# Nanobody edits against an archaeal DUF424 protein

A phenylalanine, the first of an adjacent pair in a helix, stands out in a site otherwise built mostly from strands. It belongs to the target, a DUF424 domain-containing protein from Archaea.

Target sequence: MSLIAKVHKKDNHTIVAVCDKALFGKLLEENDKRLDLRGDFFNGDERLVSEVGDLIRNADGVNLVGSEAVKLGVEEGVIVDDNIRKIADVPYAQAVLLHD

Starting nanobody: EVKLVESGGGLVQPGGSLRLSCAASGGFFLFSNMGWYRQTPGKQRDLVADIDFDGDTRYGDSVKGRFTISRDNTKNTVYLQMNSLKPEDTAVYYCARGILVAITGWAEDYTYWGQGTQVTVSS

The two are predicted to dock like this:
């Protein structure tokens, strides 16, 4: 099972963007909302779920799109159910991670 | 903590210009979507403009061509340049910030909001 993950590093902060492989390159639209998976932010590399787990645990923030990506985020403890929203029936979640 | 402080509002004559500023603190400004919304009494907040971390912009139909959103990442500040102001632009303008860059969003996808700044366009 594979996910597309991109690591963004700026100013000593790391943000990891993850989407389900099946959603890569799509534009999700619902009413006035848009989530553009064609853009550079999610244009990462295919990685194994275990590799993505390591990336998001060590990130300062995460952006997760799709059932598989969100499930991983919950399993790794980086997001909770209250963070999960939907667009066009696709779950997504965003979180800033606090590392003491 | 994330804080958003708007400034630059005021009273202006029709056809005039104003520049709104929003100083952002806390969190990861460089990765955040930033936006401006406005609200008149009795109505819902409407998108005026937003800008993502790559600098891509969107504008509400009623302000296209007259307003310009921009960001200064060295000052953690987002601006709204408002030209050719009309009486219907009168509203409270709110700065909005997403948690992180991911969703080019509408009001419900923006988590942090400022207290608002009044813009009044009247003769």
């Amino acid at each position: 099972m594979s996910l597309i993950a991109k690591v963004h590093k700026k100013d000593n902060h790391t943000i990891v963007a993850v989407c389900d492989k099946a959603l890569f390159g799509k534009l999700l639209e619902e009413n006035d909302k848009r989530l553009d998976l064609r853009g550079d932010f999610f244009n990462g590399d295919e990685r194994l779920v275990s590799e993505v787990g390591d990336l998001i645990r060590n990130a300062d923030g995460v952006n997760l799109v799709g059932s598989e990506a969100v499930k991983l985020g919950v399993e790794e403890g980086v997001i909770v159910d209250d963070n999960i929203r939907k667009i066009a029936d696709v779950p997504y979640a965003q979180a800033v991670l606090l590392h003491d | 903590e994330v804080k958003l402080v708007e400034s630059g509002g005021g009273l202006v004559q029709p056809g005039g210009s104003l520049r709104l500023s929003c100083a952002a603190s806390g969190g990861f400004f460089l990765f955040s979507n930033m936006g401006w919304y406005r609200q008149t009494p009795g109505k819902q907040r409407d998108l005026v403009a937003d800008i993502d971390f790559d600098g891509d912009t969107r504008y509400g139909d009623s302000v296209k061509g007259r307003f310009t959103i921009s960001r200064d990442n060295t000052k953690n500040t987002v601006y709204l340049q408002m030209n050719s102001l009309k009486p219907e632009d009168t509203a409270v303008y709110y700065c909005a910030r997403g948690i992180l860059v991911a969703i080019t969003g509408w009001a419900e996808d923006y988590t942090y909001w400022g207290q608002g700044t009044q813009v009044t366009v009247s003769s």

All structures and binding effects here were computed, and it would take experiments to confirm them. Each design was made from the best one so far, called the baseline, and compared with it. Edits always refer to the binder, and numbering runs sequentially along each chain, without an antibody scheme.

## Arg58Asn/Leu100Phe

Arg58Asn in CDR2 and Leu100Phe in CDR3 together left the design about level with the start by the score. The starting nanobody could not be placed reliably on the target. In this variant, Phe100 lay against target Ile15, Gly61, Val62, Ala95 and Val96, while Asn58 grazed target Arg34. Those contacts brought no clear advantage, and the start remained the baseline.

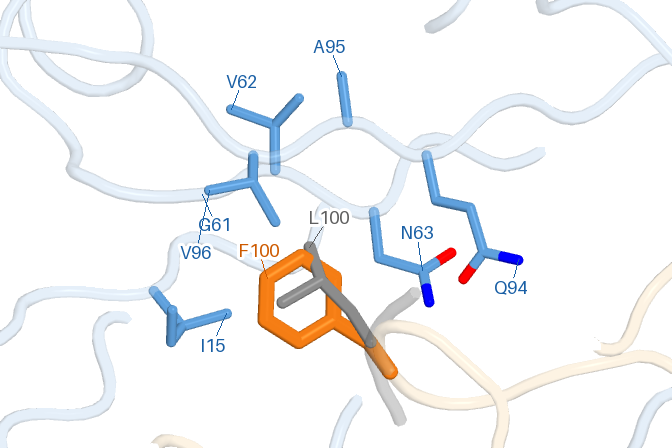
Leu100Phe is shown with the old side chain gray, the new one orange and target residues blue, including Ile15, Val62 and Val96. Throughout, dashed lines are the polar contacts of just the one model drawn; some don't hold up in repeat predictions, and the text doesn't count them.

## Leu100Val

Leu100Val was expected to give a weaker binder and was dropped. Neither version had a dependable pose, so contacts could not explain the result. Valine is shorter than leucine and branches closer to the backbone, which may have cost reach.

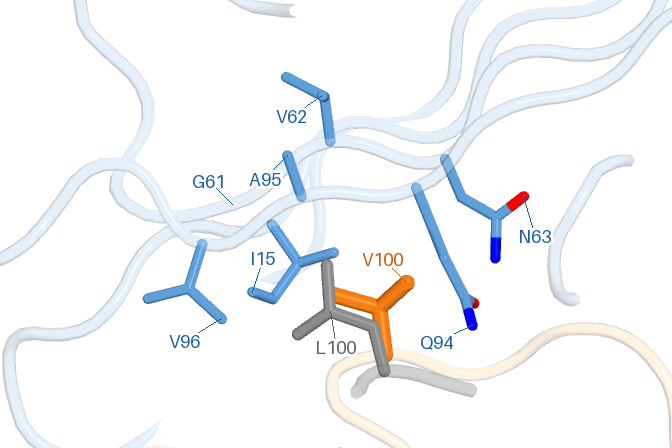
Leu100Val is shown with target Ile15, Gly61 to Asn63 and Gln94 to Val96.

## Phe31Ser

Phe31Ser in CDR1 made no appreciable difference by the score and was not kept. With the placement uncertain both before and after, this swap of an aromatic ring for a small polar group said little about the position's role in a settled interface.

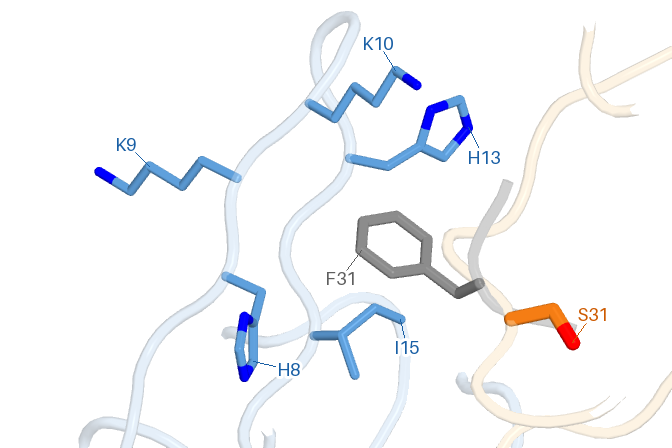
Phe31Ser appears beside target His8, Lys10, His13 and Ile15.

## Leu100Asp/Asp109Gly

The CDR3 pair Leu100Asp/Asp109Gly was inferior by the score, so the start stayed in place. Again there was no trustworthy pose to interpret. A charge replacing a hydrophobic side chain could have hurt, as could the extra flexibility of glycine.

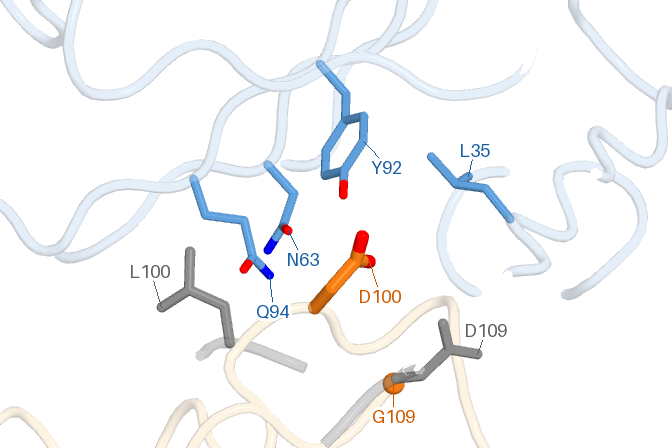
Leu100Asp/Asp109Gly is shown near target Leu35, Asn63, Tyr92 and Gln94, with the old binder laid onto the new pose.

## Val101Phe/Ile103Val

With Val101Phe/Ile103Val in CDR3, the nanobody was expected to be a far stronger binder, and it became the baseline. It now had a defined pose. Phe101 packed against target Leu35, Phe41 and Phe42, and its backbone hydrogen-bonded to target Asn63. Val103 sat among target Lys33, Arg34, Leu35, Ile87 and Tyr92.

A leucine and two phenylalanines are natural partners for an aromatic ring, so Phe101 plausibly anchored the loop. This comparison alone could not divide the credit between the two edits.

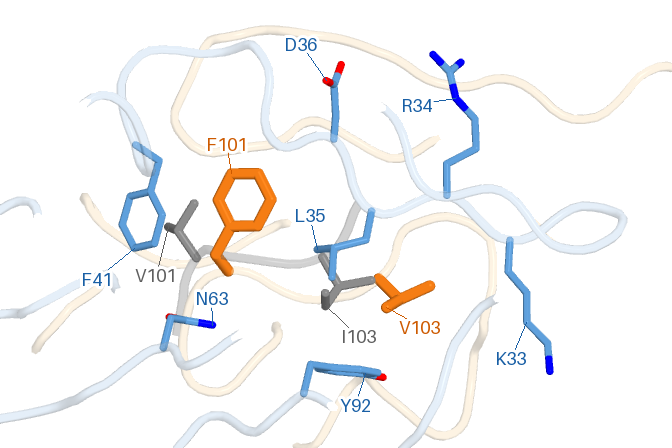
Val101Phe/Ile103Val is shown with target Lys33, Arg34, Leu35, Phe41, Asn63 and Tyr92.

## Phe28Thr

Phe28Thr in CDR1 was far inferior by the score and was discarded. Phe28 had covered target His13, Ile15, Asp60 and Val96, whereas threonine only brushed Ile15. Farther away, binder Asp54 lost its hydrogen bond to the backbone of target Phe41, and binder Trp106 left target Arg85 and Tyr92. The large ring seemed both to cover its own patch and to steady the rest of the nanobody.

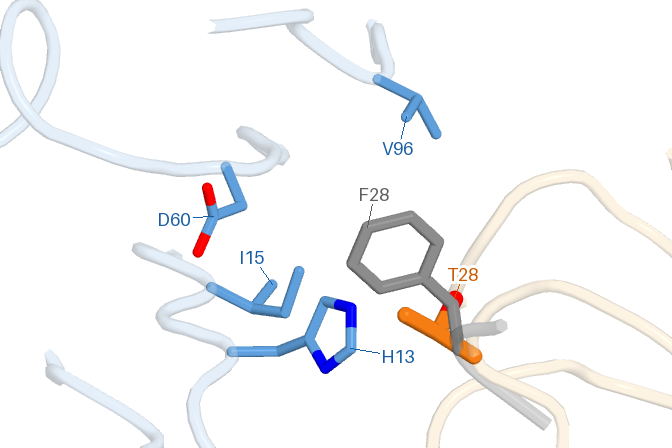
Phe28Thr is drawn against target His13, Ile15, Asp60 and Val96.

## Leu30Ile

Leu30Ile in CDR1 was superior by the score and was carried forward. Both isomers rested on target Lys10, whose long hydrocarbon stem can accommodate a hydrophobic neighbour. The only other change was that binder Phe31 lost contact with target Phe41, so the contacts did not explain the gain. Isoleucine's branching may have suited the loop's shape.

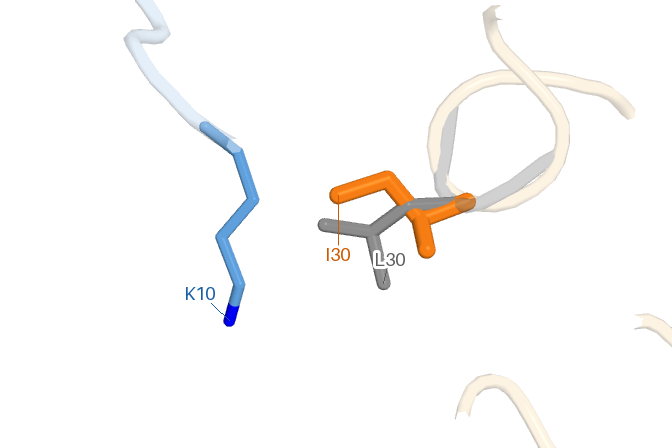
Leu30Ile is shown next to target Lys10.

## Phe53Val/Arg58Asn

A stronger binder was predicted for the CDR2 pair Phe53Val/Arg58Asn, and both edits joined the baseline. Phe53 had touched target His8 and Phe41. Val53 kept only Phe41, which binder Asp54 now packed against too. Arg58 had contacted target Asp32 and Arg34 and hydrogen-bonded to the Asp32 backbone, while Asn58 scarcely reached Asp32.

Removing a positive charge beside target Arg34 may have outweighed the lost hydrogen bond, or the smaller valine may have let CDR2 settle closer. Arg58Asn was never tested alone, and its earlier pairing had been neutral.

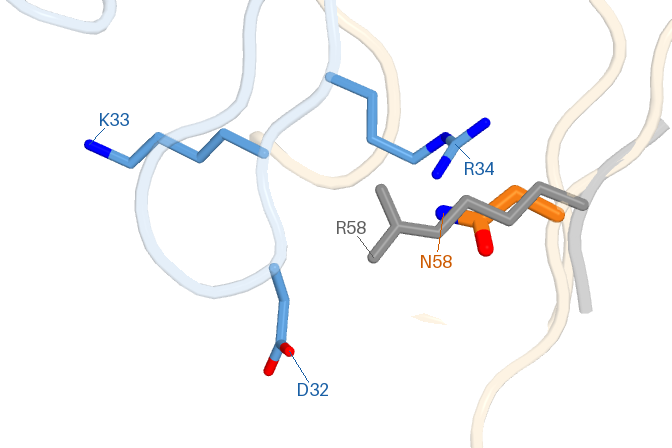
Arg58Asn is shown beside target Asp32, Lys33 and Arg34.

## Ile30Leu/Phe31Met

By the score, Ile30Leu/Phe31Met was far inferior, and the baseline stood. Leu30 still met target Lys10. Met31 kept the phenylalanine's contacts with target His8, Lys10 and Ile15 and added Phe41. Elsewhere, binder Trp106 gained target Lys86, but binder Phe28 lost target Asp60, and binder Ile99 lost its packing and backbone hydrogen bond with target Gln94.

Undoing the favorable Leu30Ile probably contributed. Flexible methionine may also have been a poor substitute for a rigid ring, despite touching more of the target.

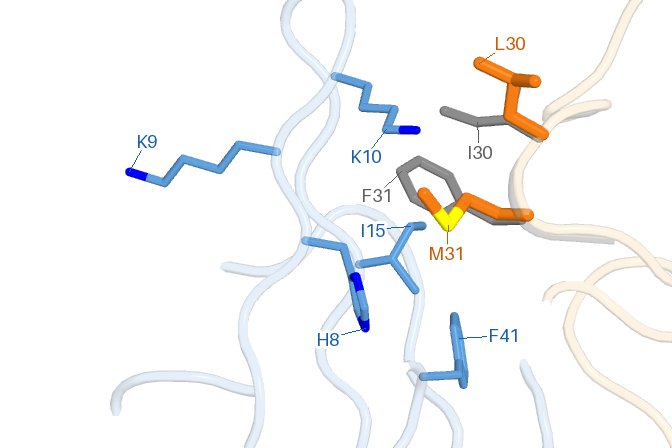
Ile30Leu/Phe31Met appears with target His8, Lys10, Ile15 and Phe41.

## Ile99Asn/Leu100Arg

Ile99Asn/Leu100Arg in CDR3 was expected to be a much weaker binder and was rejected. In the baseline, Ile99 lay along target Gln94, Ala95 and Val96, and Leu100 against target Ile15, Gly61, Val62 and Asn63. Both made backbone hydrogen bonds to Gln94. After the edits, no reliable pose remained. This largely nonpolar surface probably offered little compensation for stripping water from an amide and a charged group.

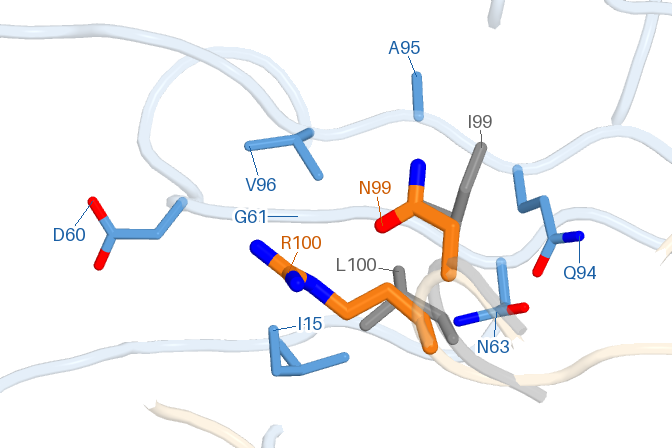
Ile99Asn/Leu100Arg is shown among target Ile15, Asp60, Asn63, Gln94 and Val96.

## Ile30Tyr/Ile99Tyr

Introducing two tyrosines, Ile30Tyr/Ile99Tyr, made the design far inferior by the score, and neither was retained. Tyr30 stayed on target Lys10. Tyr99 still covered target Gln94 to Val96 but lacked the backbone hydrogen bond to Gln94. Binder Leu100 traded its own bond to Gln94 for packing and lost target Val62, while binder Trp106 lost target Tyr92. Extra bulk may have shifted CDR3 along the strand, although a cost at position 30 could not be excluded.

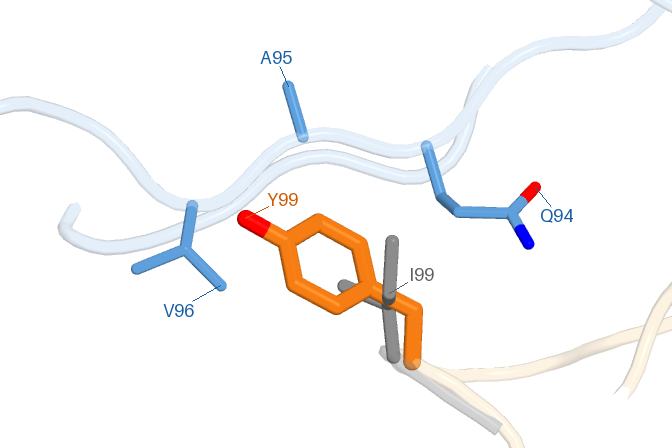
Ile99Tyr is drawn with target Gln94, Ala95 and Val96.

## Phe101Val

Phe101Val led to a far weaker predicted binder, so phenylalanine stayed. Valine kept the backbone hydrogen bond to target Asn63 and touched target Phe41 and Asn63, but no longer reached Leu35 or Phe42. Binder Asp54, Ile99 and Trp106 also lost interactions. This single edit isolated the importance of Phe101 and suggested that the target's hydrophobic cluster needed a side chain large enough to span it.

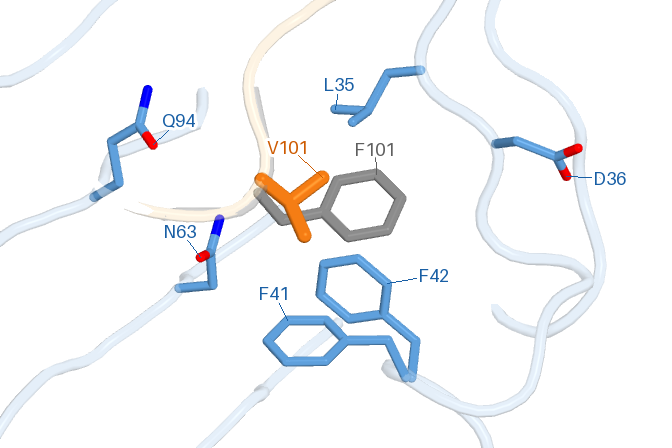
Phe101Val is shown with target Leu35, Phe41, Phe42 and Asn63.

## Phe101Pro

Phe101Pro was far inferior by the score and left the baseline unchanged. Like valine, proline contacted target Phe41 and Asn63, preserved the backbone hydrogen bond and gave up target Leu35 and Phe42. Binder Ile99 also came away from target Gln94. Proline's rigid backbone may have added a penalty, but lost reach was the simpler explanation for both small replacements.

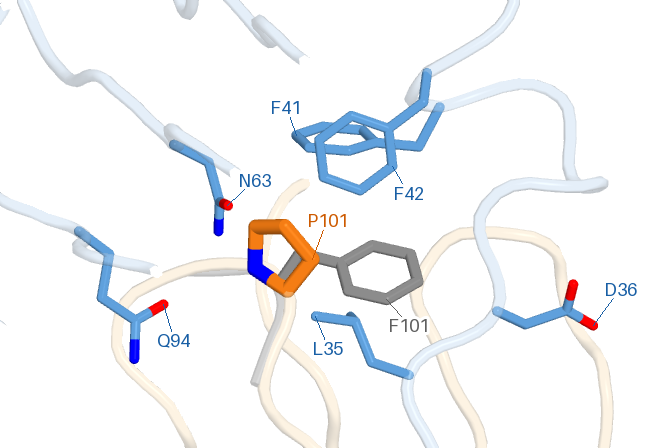
Phe101Pro appears among target Leu35, Phe41, Phe42, Asn63 and Gln94.

## Ile99Tyr/Val103Pro

The design carrying Ile99Tyr/Val103Pro was expected to bind much more weakly and was set aside. Tyr99 kept isoleucine's contacts and added a hydrogen bond to the backbone of target Val96. Pro103 retained target Lys33, Leu35 and Tyr92 but lost Ile87. Binder Asp109 gained a salt bridge with target Lys33.

Meanwhile, binder Leu100 lost target Val62 and Asn63 and exchanged its backbone bond to Gln94 for packing. Both designs containing Tyr99 thus disturbed Leu100, which hinted at crowding, though neither isolated the tyrosine.

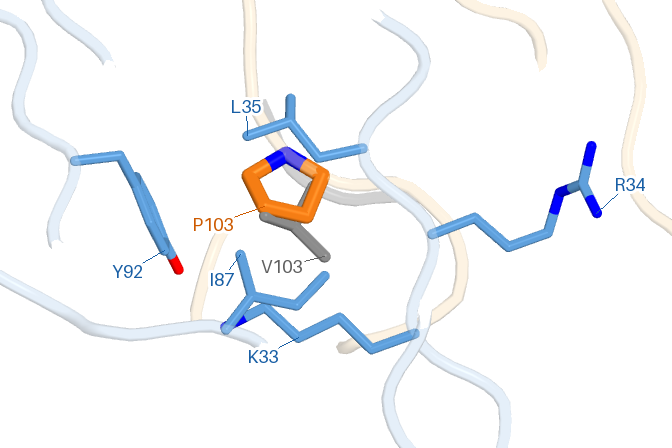
Val103Pro is shown with target Lys33, Arg34, Leu35, Ile87 and Tyr92.

## Asp54Thr/Thr104Tyr

Asp54Thr/Thr104Tyr, spanning CDR2 and CDR3, came out far inferior by the score and was not adopted. Asp54 had nestled against target Gly39, Asp40 and Phe41, hydrogen-bonding to the backbone of the latter two. Thr54 kept only packing on Phe41. Aspartate is well suited to accepting bonds from backbone NH groups at the start of a helix, which may have outweighed the nearby negative charge of target Asp40.

Tyr104 kept the backbone-to-backbone bond with target Arg34 and packed against it, but lost threonine's additional bond to that backbone. Binder Ile99 also lost target Gln94 and Ala95. Either edit could have driven the decline.

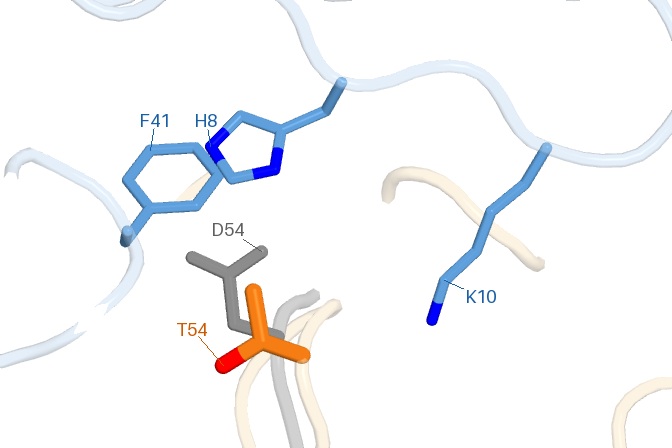
Asp54Thr is shown near target His8, Lys10 and Phe41, with the old binder superimposed on the new pose.

## Ala102Asn

Ala102Asn in CDR3 was superior by the score and was kept. Alanine had only skimmed target Leu35 and Gln94, whereas Asn102 made a backbone hydrogen bond to Gln94. Binder Ile99 and Leu100 lost their bonds to that residue, Ile99 left target Ala95, and binder Asn58 gained packing on target Arg34. Because the new bond used the binder's backbone, the benefit may have come indirectly, through an adjusted loop shape.

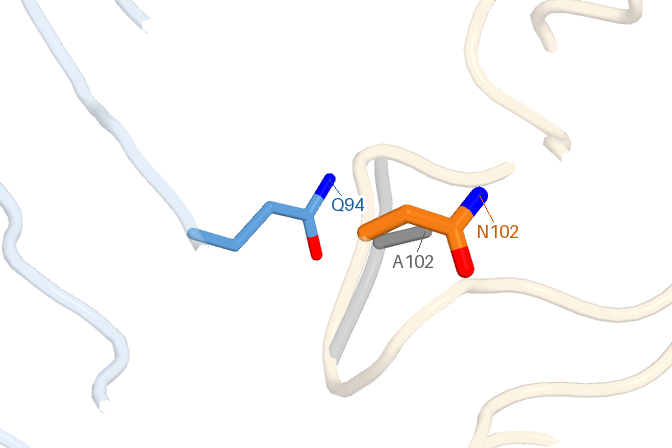
Ala102Asn is shown beside target Gln94.

## The resulting nanobody

The Ala102Asn design was the best overall. It had a confidently modelled interface and was expected to be a far stronger binder than the start, from which it differed by Leu30Ile/Phe53Val/Arg58Asn/Val101Phe/Ala102Asn/Ile103Val.

Final sequence: EVKLVESGGGLVQPGGSLRLSCAASGGFFIFSNMGWYRQTPGKQRDLVADIDVDGDTNYGDSVKGRFTISRDNTKNTVYLQMNSLKPEDTAVYYCARGILFNVTGWAEDYTYWGQGTQVTVSS

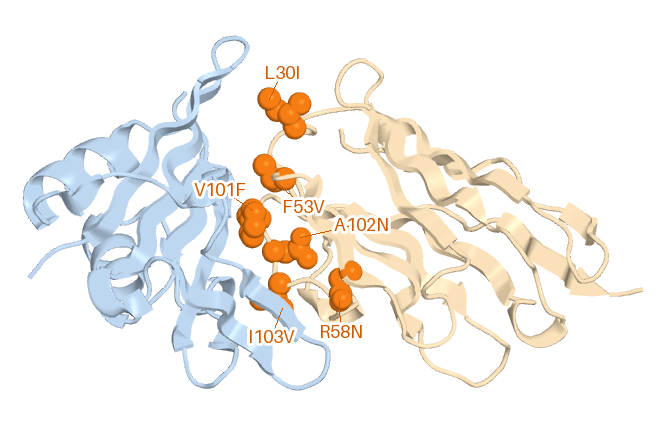
The whole final complex is shown with the target pale blue, the binder pale orange and side chains that differ from the start as orange spheres.

## What this target wants from a binder

The predictions most clearly favored two aromatic anchors, each supported by single edits: binder Phe101 across target Leu35, Phe41 and Phe42, and binder Phe28 across target His13, Ile15, Asp60 and Val96. Single edits also supported Ile30 against target Lys10 and Asn102 beside target Gln94.

The remaining preferences rested mostly on paired edits. In the binder, they favored aliphatic Ile99, Leu100 and Val103 along the target's strands, Phe31 in CDR1, compact Val53, and neutral Asn58 near target Arg34. Short polar Asp54 and Thr104 supplied hydrogen bonds to the target's backbone. Binder Trp106 and Asp109 completed the modelled interface around target Arg85, although neither was tested alone.

The predictions argued against shrinking either anchor, putting charge at binder position 100, placing asparagine or tyrosine at 99, or replacing Asp54 and Thr104 together. Added contacts did not rescue designs in which the central CDR3 packing was disturbed.